Researcher: The target is a rubrerythrin diiron-binding domain-containing protein from Rhodospirillales, and the site spans helices and neighboring loops. The binder is a nanobody, and both chains are numbered sequentially.

Target: MSRAPDYGAVKTSAELLSVARAMEERSAERYRELAEAFEASCNNPDTAEAFAELADIEERHAADFPASTGPRPETVPWGEDDPEIADPDAVHYLMYPWHAFDLALRHEQETLALFSALAEHSPHAEVRAEALRLVEREKGHIVTMQTRRDELPVPPDDWDDDDDDPNWEAGD

Starting nanobody: EVQLVESGGGLVQPGRSLTLSCAASGFPISYSAMGWYRQAPGKQRELVAAISGGNTKYADSVKGRFTISRDNAKNSIYLQMNSLRPEDTALYYCAARTILIGITYWGQGTQVTVSS

Modeller: Every structure and outcome here is predicted; none is measured. The starting nanobody is our first reference, the best design so far, on which each mutant is built and judged.

Researcher: What does K57N+R97W+I99V do?

Modeller: It is predicted to weaken binding greatly, and no reliable pose emerges. In the reference, binder K57 hydrogen-bonds to the target's E84 backbone, R97 pairs with target D81, and I99 touches target A90. Removing two positive charges beside an acidic loop may be the cost.

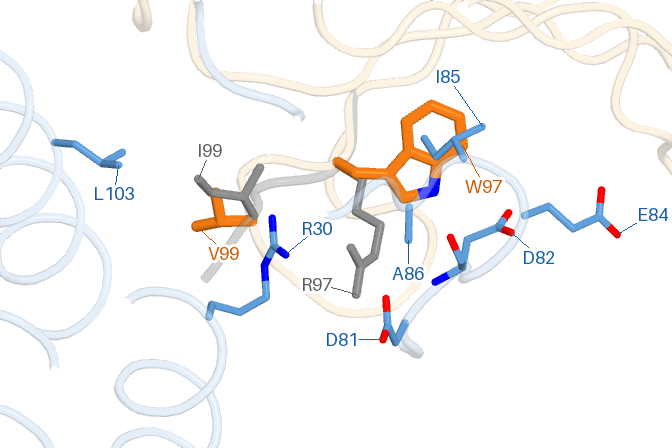
R97W+I99V laid onto the reference pose near target R30, D81 and I85, with old side chains gray, new ones orange and target residues blue. The close-ups each come from a single predicted structure, whose polar contacts are dashed; a bond that most other predictions lack is treated as absent in the text.

Researcher: And the more conservative R97K+L100I+I103L?

Modeller: That is computed to be highly unfavorable. It alters three CDR3 contacts: R97 with target D81, L100 with the helices around target Y31, and I103 with target W78 and L114. Without a dependable pose, the cause stays open.

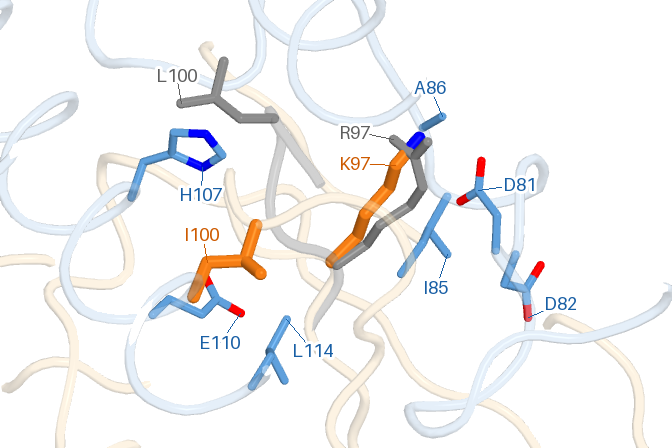
L100I+R97K placed on the reference pose near target D81, I85 and H107.

Researcher: What about S52N+K57M+I103W?

Modeller: Predicted binding weakens sharply, and the mutant cannot be placed with confidence. Binder S52 normally lies against target D87 and A90. Methionine cannot make lysine's hydrogen bond to target E84, and tryptophan might crowd target W78, but neither explanation is tested alone.

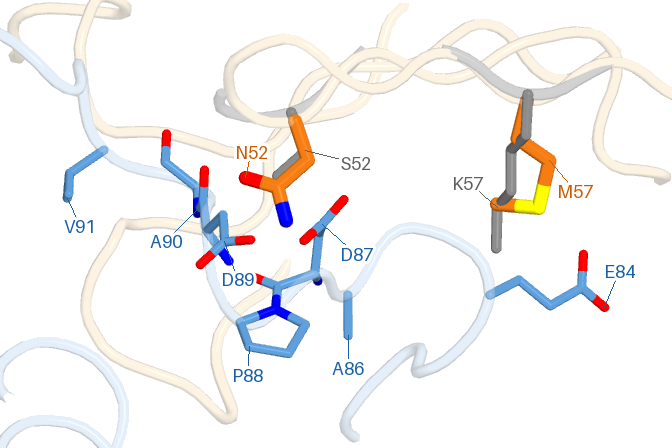
S52N+K57M overlaid on the reference pose beside target E84, D87 and A90.

Researcher: How does P28S+S30T+I101L fare?

Modeller: It is predicted to strengthen binding greatly and becomes the reference. In CDR1, S28 reaches target R106, where proline had no stable contact, while T30 makes none. Binder L101 keeps target M23, R26, H107 and E110 but leaves L114. The pose shifts, bringing binder V2 onto target L114 and binder F27 onto target E110, while some contacts with target D82 and E84 go. Broader coverage of the helices may explain the gain, though no single change can be credited.

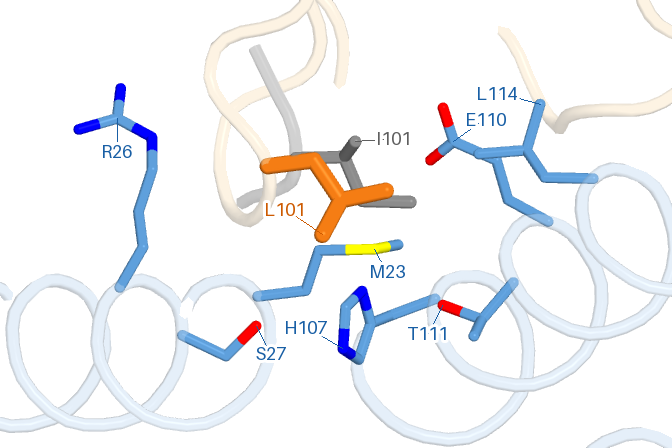
I101L among target M23, H107, E110 and L114.

Researcher: What does L100I do alone?

Modeller: It is computed to be favorable and is carried forward. Isoleucine keeps target Y31, L103 and H107 and adds S27, so branching nearer the backbone may fit these helices better. The gain comes despite losing binder R45's salt bridge to target D82 and binder L101's backbone hydrogen bond to target R26.

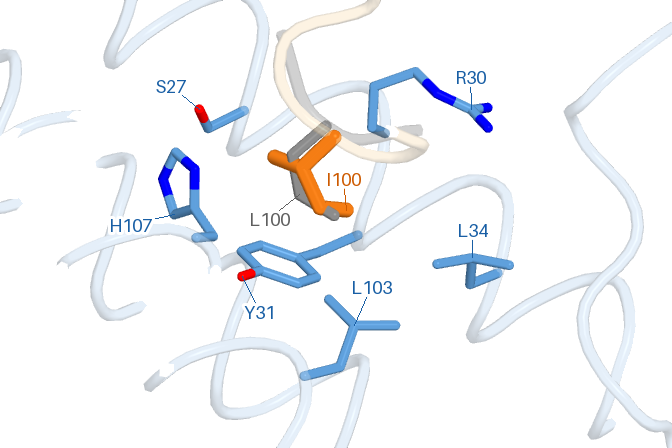
L100I beside target S27, Y31, L103 and H107.

Researcher: And M34L+N55G?

Modeller: This pair is predicted to strengthen binding, so both join the reference. Neither position holds a lasting target contact before or after. Binder I99 gains target V91, while binder R45 and R97 lose salt bridges to target E84 and D81. The contacts do not readily explain the improvement.

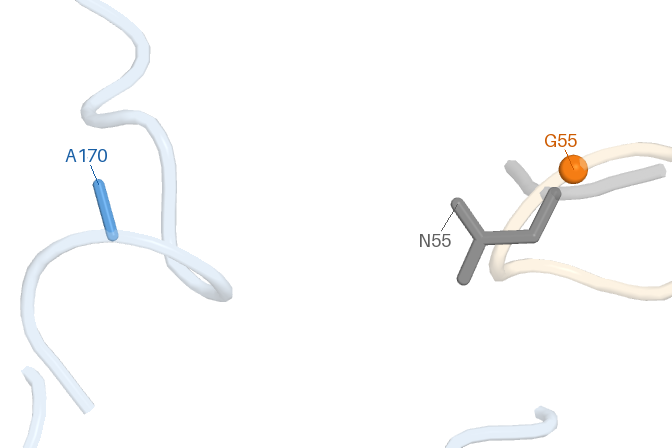
N55G shown with target A170.

Researcher: What happens with S52Y+A96L+R97V?

Modeller: The mutant is computed to be strongly unfavorable. Binder Y52 adds target D89, V97 settles against target I85, and L96 loses alanine's faint contact there. The pose moves, however, separating binder V2, F27 and S28 from their contacts with target A113, E110 and R106, in S28's case its hydrogen bond. These losses may outweigh the loop gains.

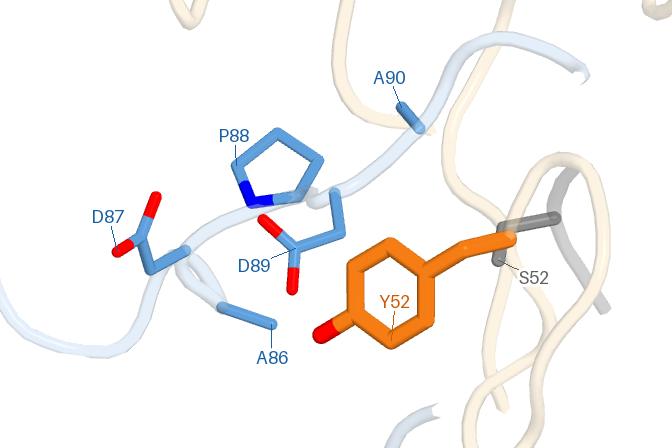
S52Y near target D87, D89 and A90.

Researcher: How about Y31N+T104R?

Modeller: It is predicted to weaken binding severely, leaving no trustworthy pose. Binder Y31 rests on target M95, L103 and R106 and hydrogen-bonds to D102, whereas binder T104 only grazes target D82 and I85. Losing the aromatic ring is the likelier cause, though arginine may contribute.

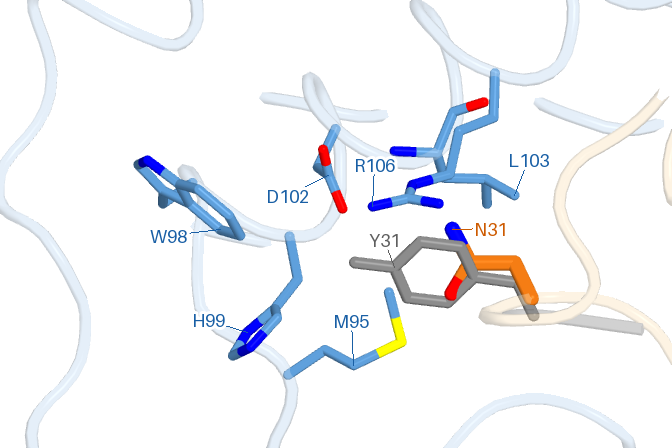
Y31N laid onto the reference pose among target M95, D102, L103 and R106.

Researcher: And G54L+T98L?

Modeller: Together they are computed to be very unfavorable. Binder L54 rests on target A90, which glycine only brushed. Binder L98 still touches target E110 but lacks threonine's hydrogen-bonding hydroxyl, and binder S28 and T30 lose their hydrogen bonds to target R106. Extra nonpolar contact seems a poor trade for those bonds.

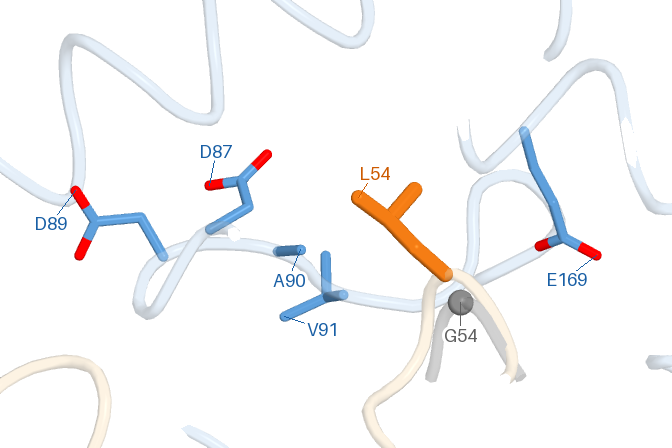
G54L beside target D87, D89 and A90.

Researcher: What comes of R97P+I99V+Y105K?

Modeller: A large weakening of binding is predicted, with no credible pose. Lysine replaces a tyrosine that both covers and hydrogen-bonds to target E110. Binder R97 hardly meets the target by now, but proline could distort CDR3. Valine shortens the side chain facing target A90 and V91.

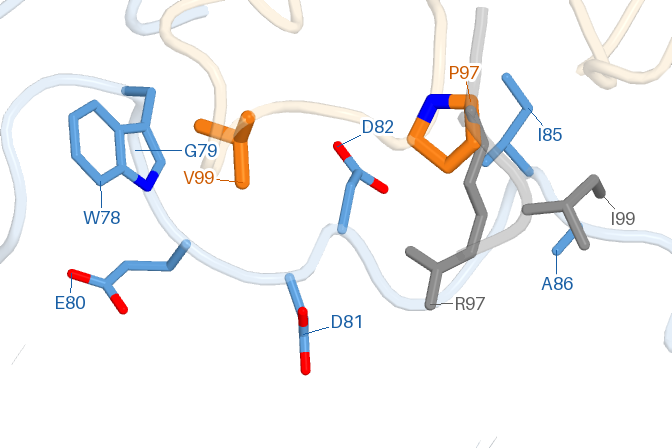
R97P+I99V placed on the reference pose near target D82, I85 and A86.

Researcher: What about I99V by itself?

Modeller: It is computed to be about neutral, so the reference keeps I99. Valine preserves the backbone hydrogen bond to target R30 and the contact with V91, exchanging target A90 for L103. The previous mutant's loss therefore probably involves R97P, Y105K or both.

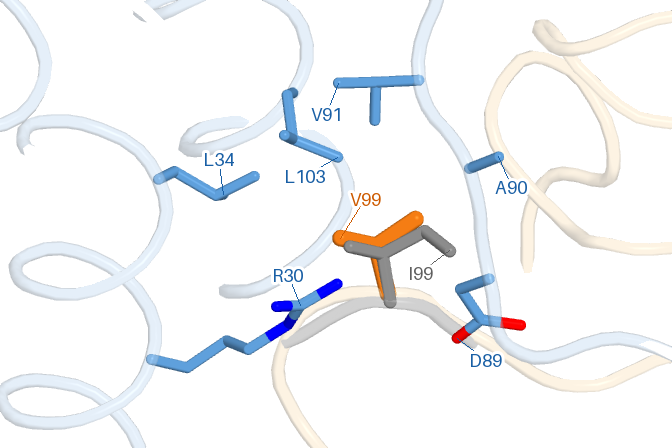
I99V among target R30, A90, V91 and L103.

Researcher: How does G26D+Y31L compare?

Modeller: It is predicted to weaken binding markedly. Binder L31 retains only target L103, giving up M95, R106 and the bond to D102, which suggests that hydrophobicity cannot replace tyrosine's reach and hydroxyl. Binder D26 makes no stable contact, and its charge might also be repelled by target E110.

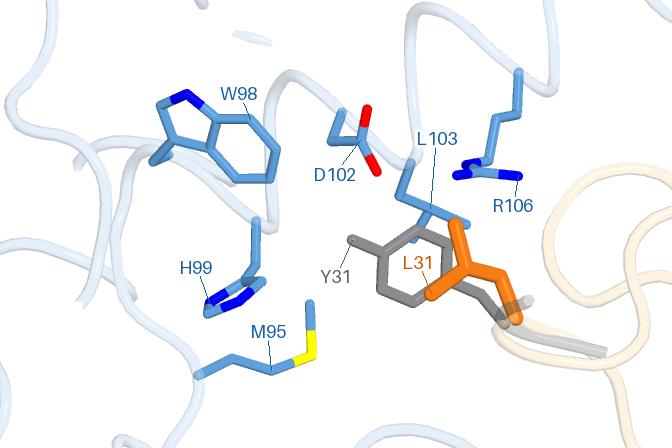
Y31L facing target M95, D102, L103 and R106.

Researcher: And I100Y?

Modeller: That single change is computed to be highly unfavorable, and no reliable pose remains. Isoleucine nestles among target S27, Y31, L103 and H107. Leucine also fits there, though less well, so tyrosine is probably too large.

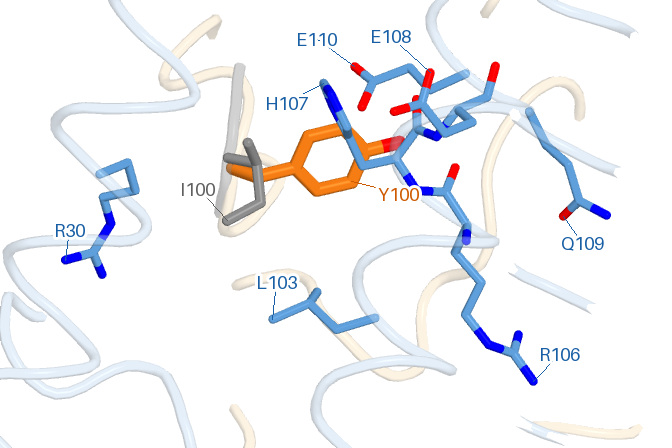
I100Y overlaid on the reference pose near target R30, L103 and H107.

Researcher: What does S28P+I100L do?

Modeller: Restoring these starting residues is predicted to weaken binding greatly. Proline still touches target R106 but cannot hydrogen-bond as serine does, and binder T30's bond there disappears too. Leucine adds target R30, yet the earlier single change favored isoleucine, so both reversions may contribute.

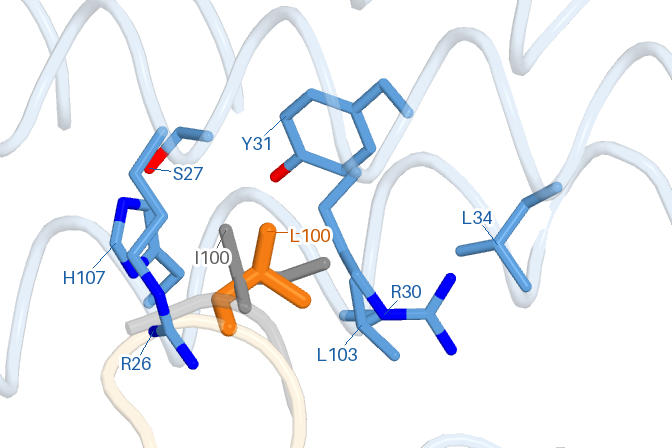
I100L beside target S27, R30, Y31 and H107.

Researcher: How about S52Y+A96I?

Modeller: The pair is computed to be strongly unfavorable. Binder Y52 meets target D87 instead of A90, while binder I96 still only skims target I85. Binder V2 loses target A113, and binder L101 loses target E110. Both S52Y mutants suffer, but both also enlarge position 96, so bulk at either could be responsible.

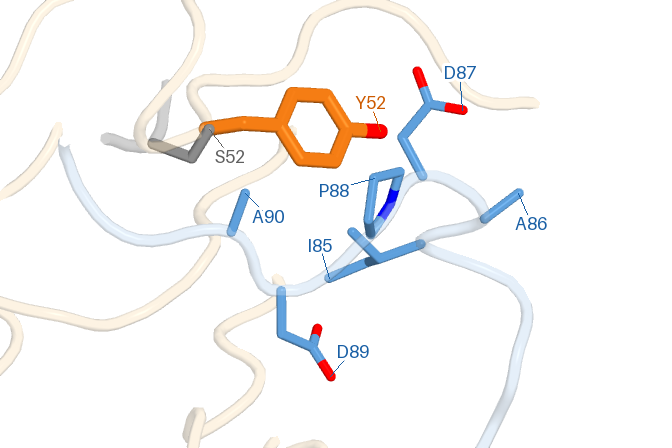
S52Y alongside target I85, D87 and A90.

Researcher: And A95V+L101V+Y105K?

Modeller: Predicted binding weakens steeply. The pose shifts, binder V95 loses alanine's contact with target I85, and both V101 and K105 in the binder let go of target E110. Despite its complementary charge, lysine forms no salt bridge there, so uncovering that glutamate plausibly matters.

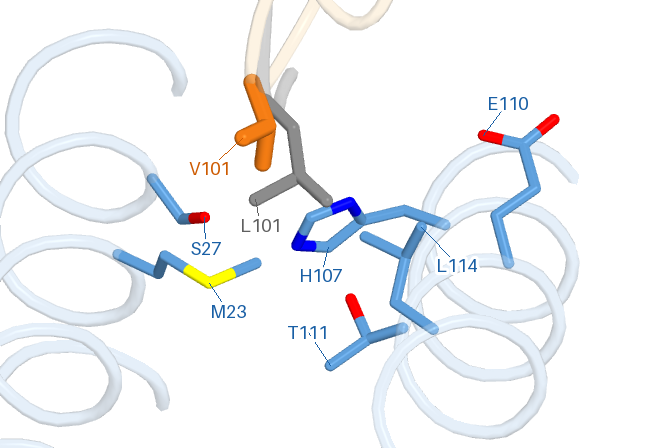
L101V among target M23, H107 and E110.

Researcher: What happens with R97K+L101F?

Modeller: It is computed to be very unfavorable. Binder K97 leans on target I85, and F101 reaches target T111 and L114 but leaves E110. Binder V2 loses target A113, and binder T30 its bond to target R106. The larger ring may disturb the fit along the helix, though its effect is not isolated.

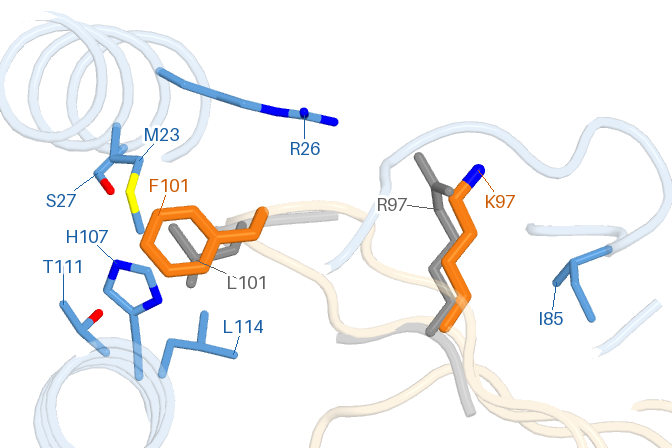
L101F+R97K near target M23, I85, T111 and L114.

Researcher: Which design is best overall?

Modeller: The one carrying P28S+S30T+M34L+N55G+L100I+I101L. It is predicted to bind far more strongly than the start, with a confidently modelled interface.

Final nanobody: EVQLVESGGGLVQPGRSLTLSCAASGFSITYSALGWYRQAPGKQRELVAAISGGGTKYADSVKGRFTISRDNAKNSIYLQMNSLRPEDTALYYCAARTIILGITYWGQGTQVTVSS

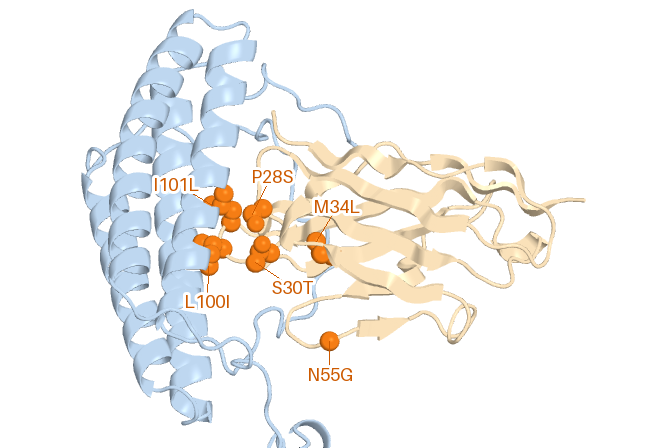
The whole final complex, with the target pale blue, the binder pale orange and side chains that differ from the start as orange spheres.

Researcher: So what does this target want from a binder?

Modeller: The predictions favor medium-sized aliphatic side chains at the CDR3 tip: isoleucine or valine at 99, isoleucine at 100 against target Y31, L103 and H107, and leucine at 101 against target M23 and E110. Around these they favor hydroxyl groups, with binder S28 and T30 bonding to target R106, binder Y31 to target D102, and binder T98 and Y105 to target E110.

They disfavor tyrosine at binder position 100. Less certainly, since those changes came in combinations, they argue against phenylalanine at 101, bulk at 52, 54 or 96, and removing those hydroxyls. New contacts with the target's acidic loop do not appear to compensate for a looser predicted hold on its helices.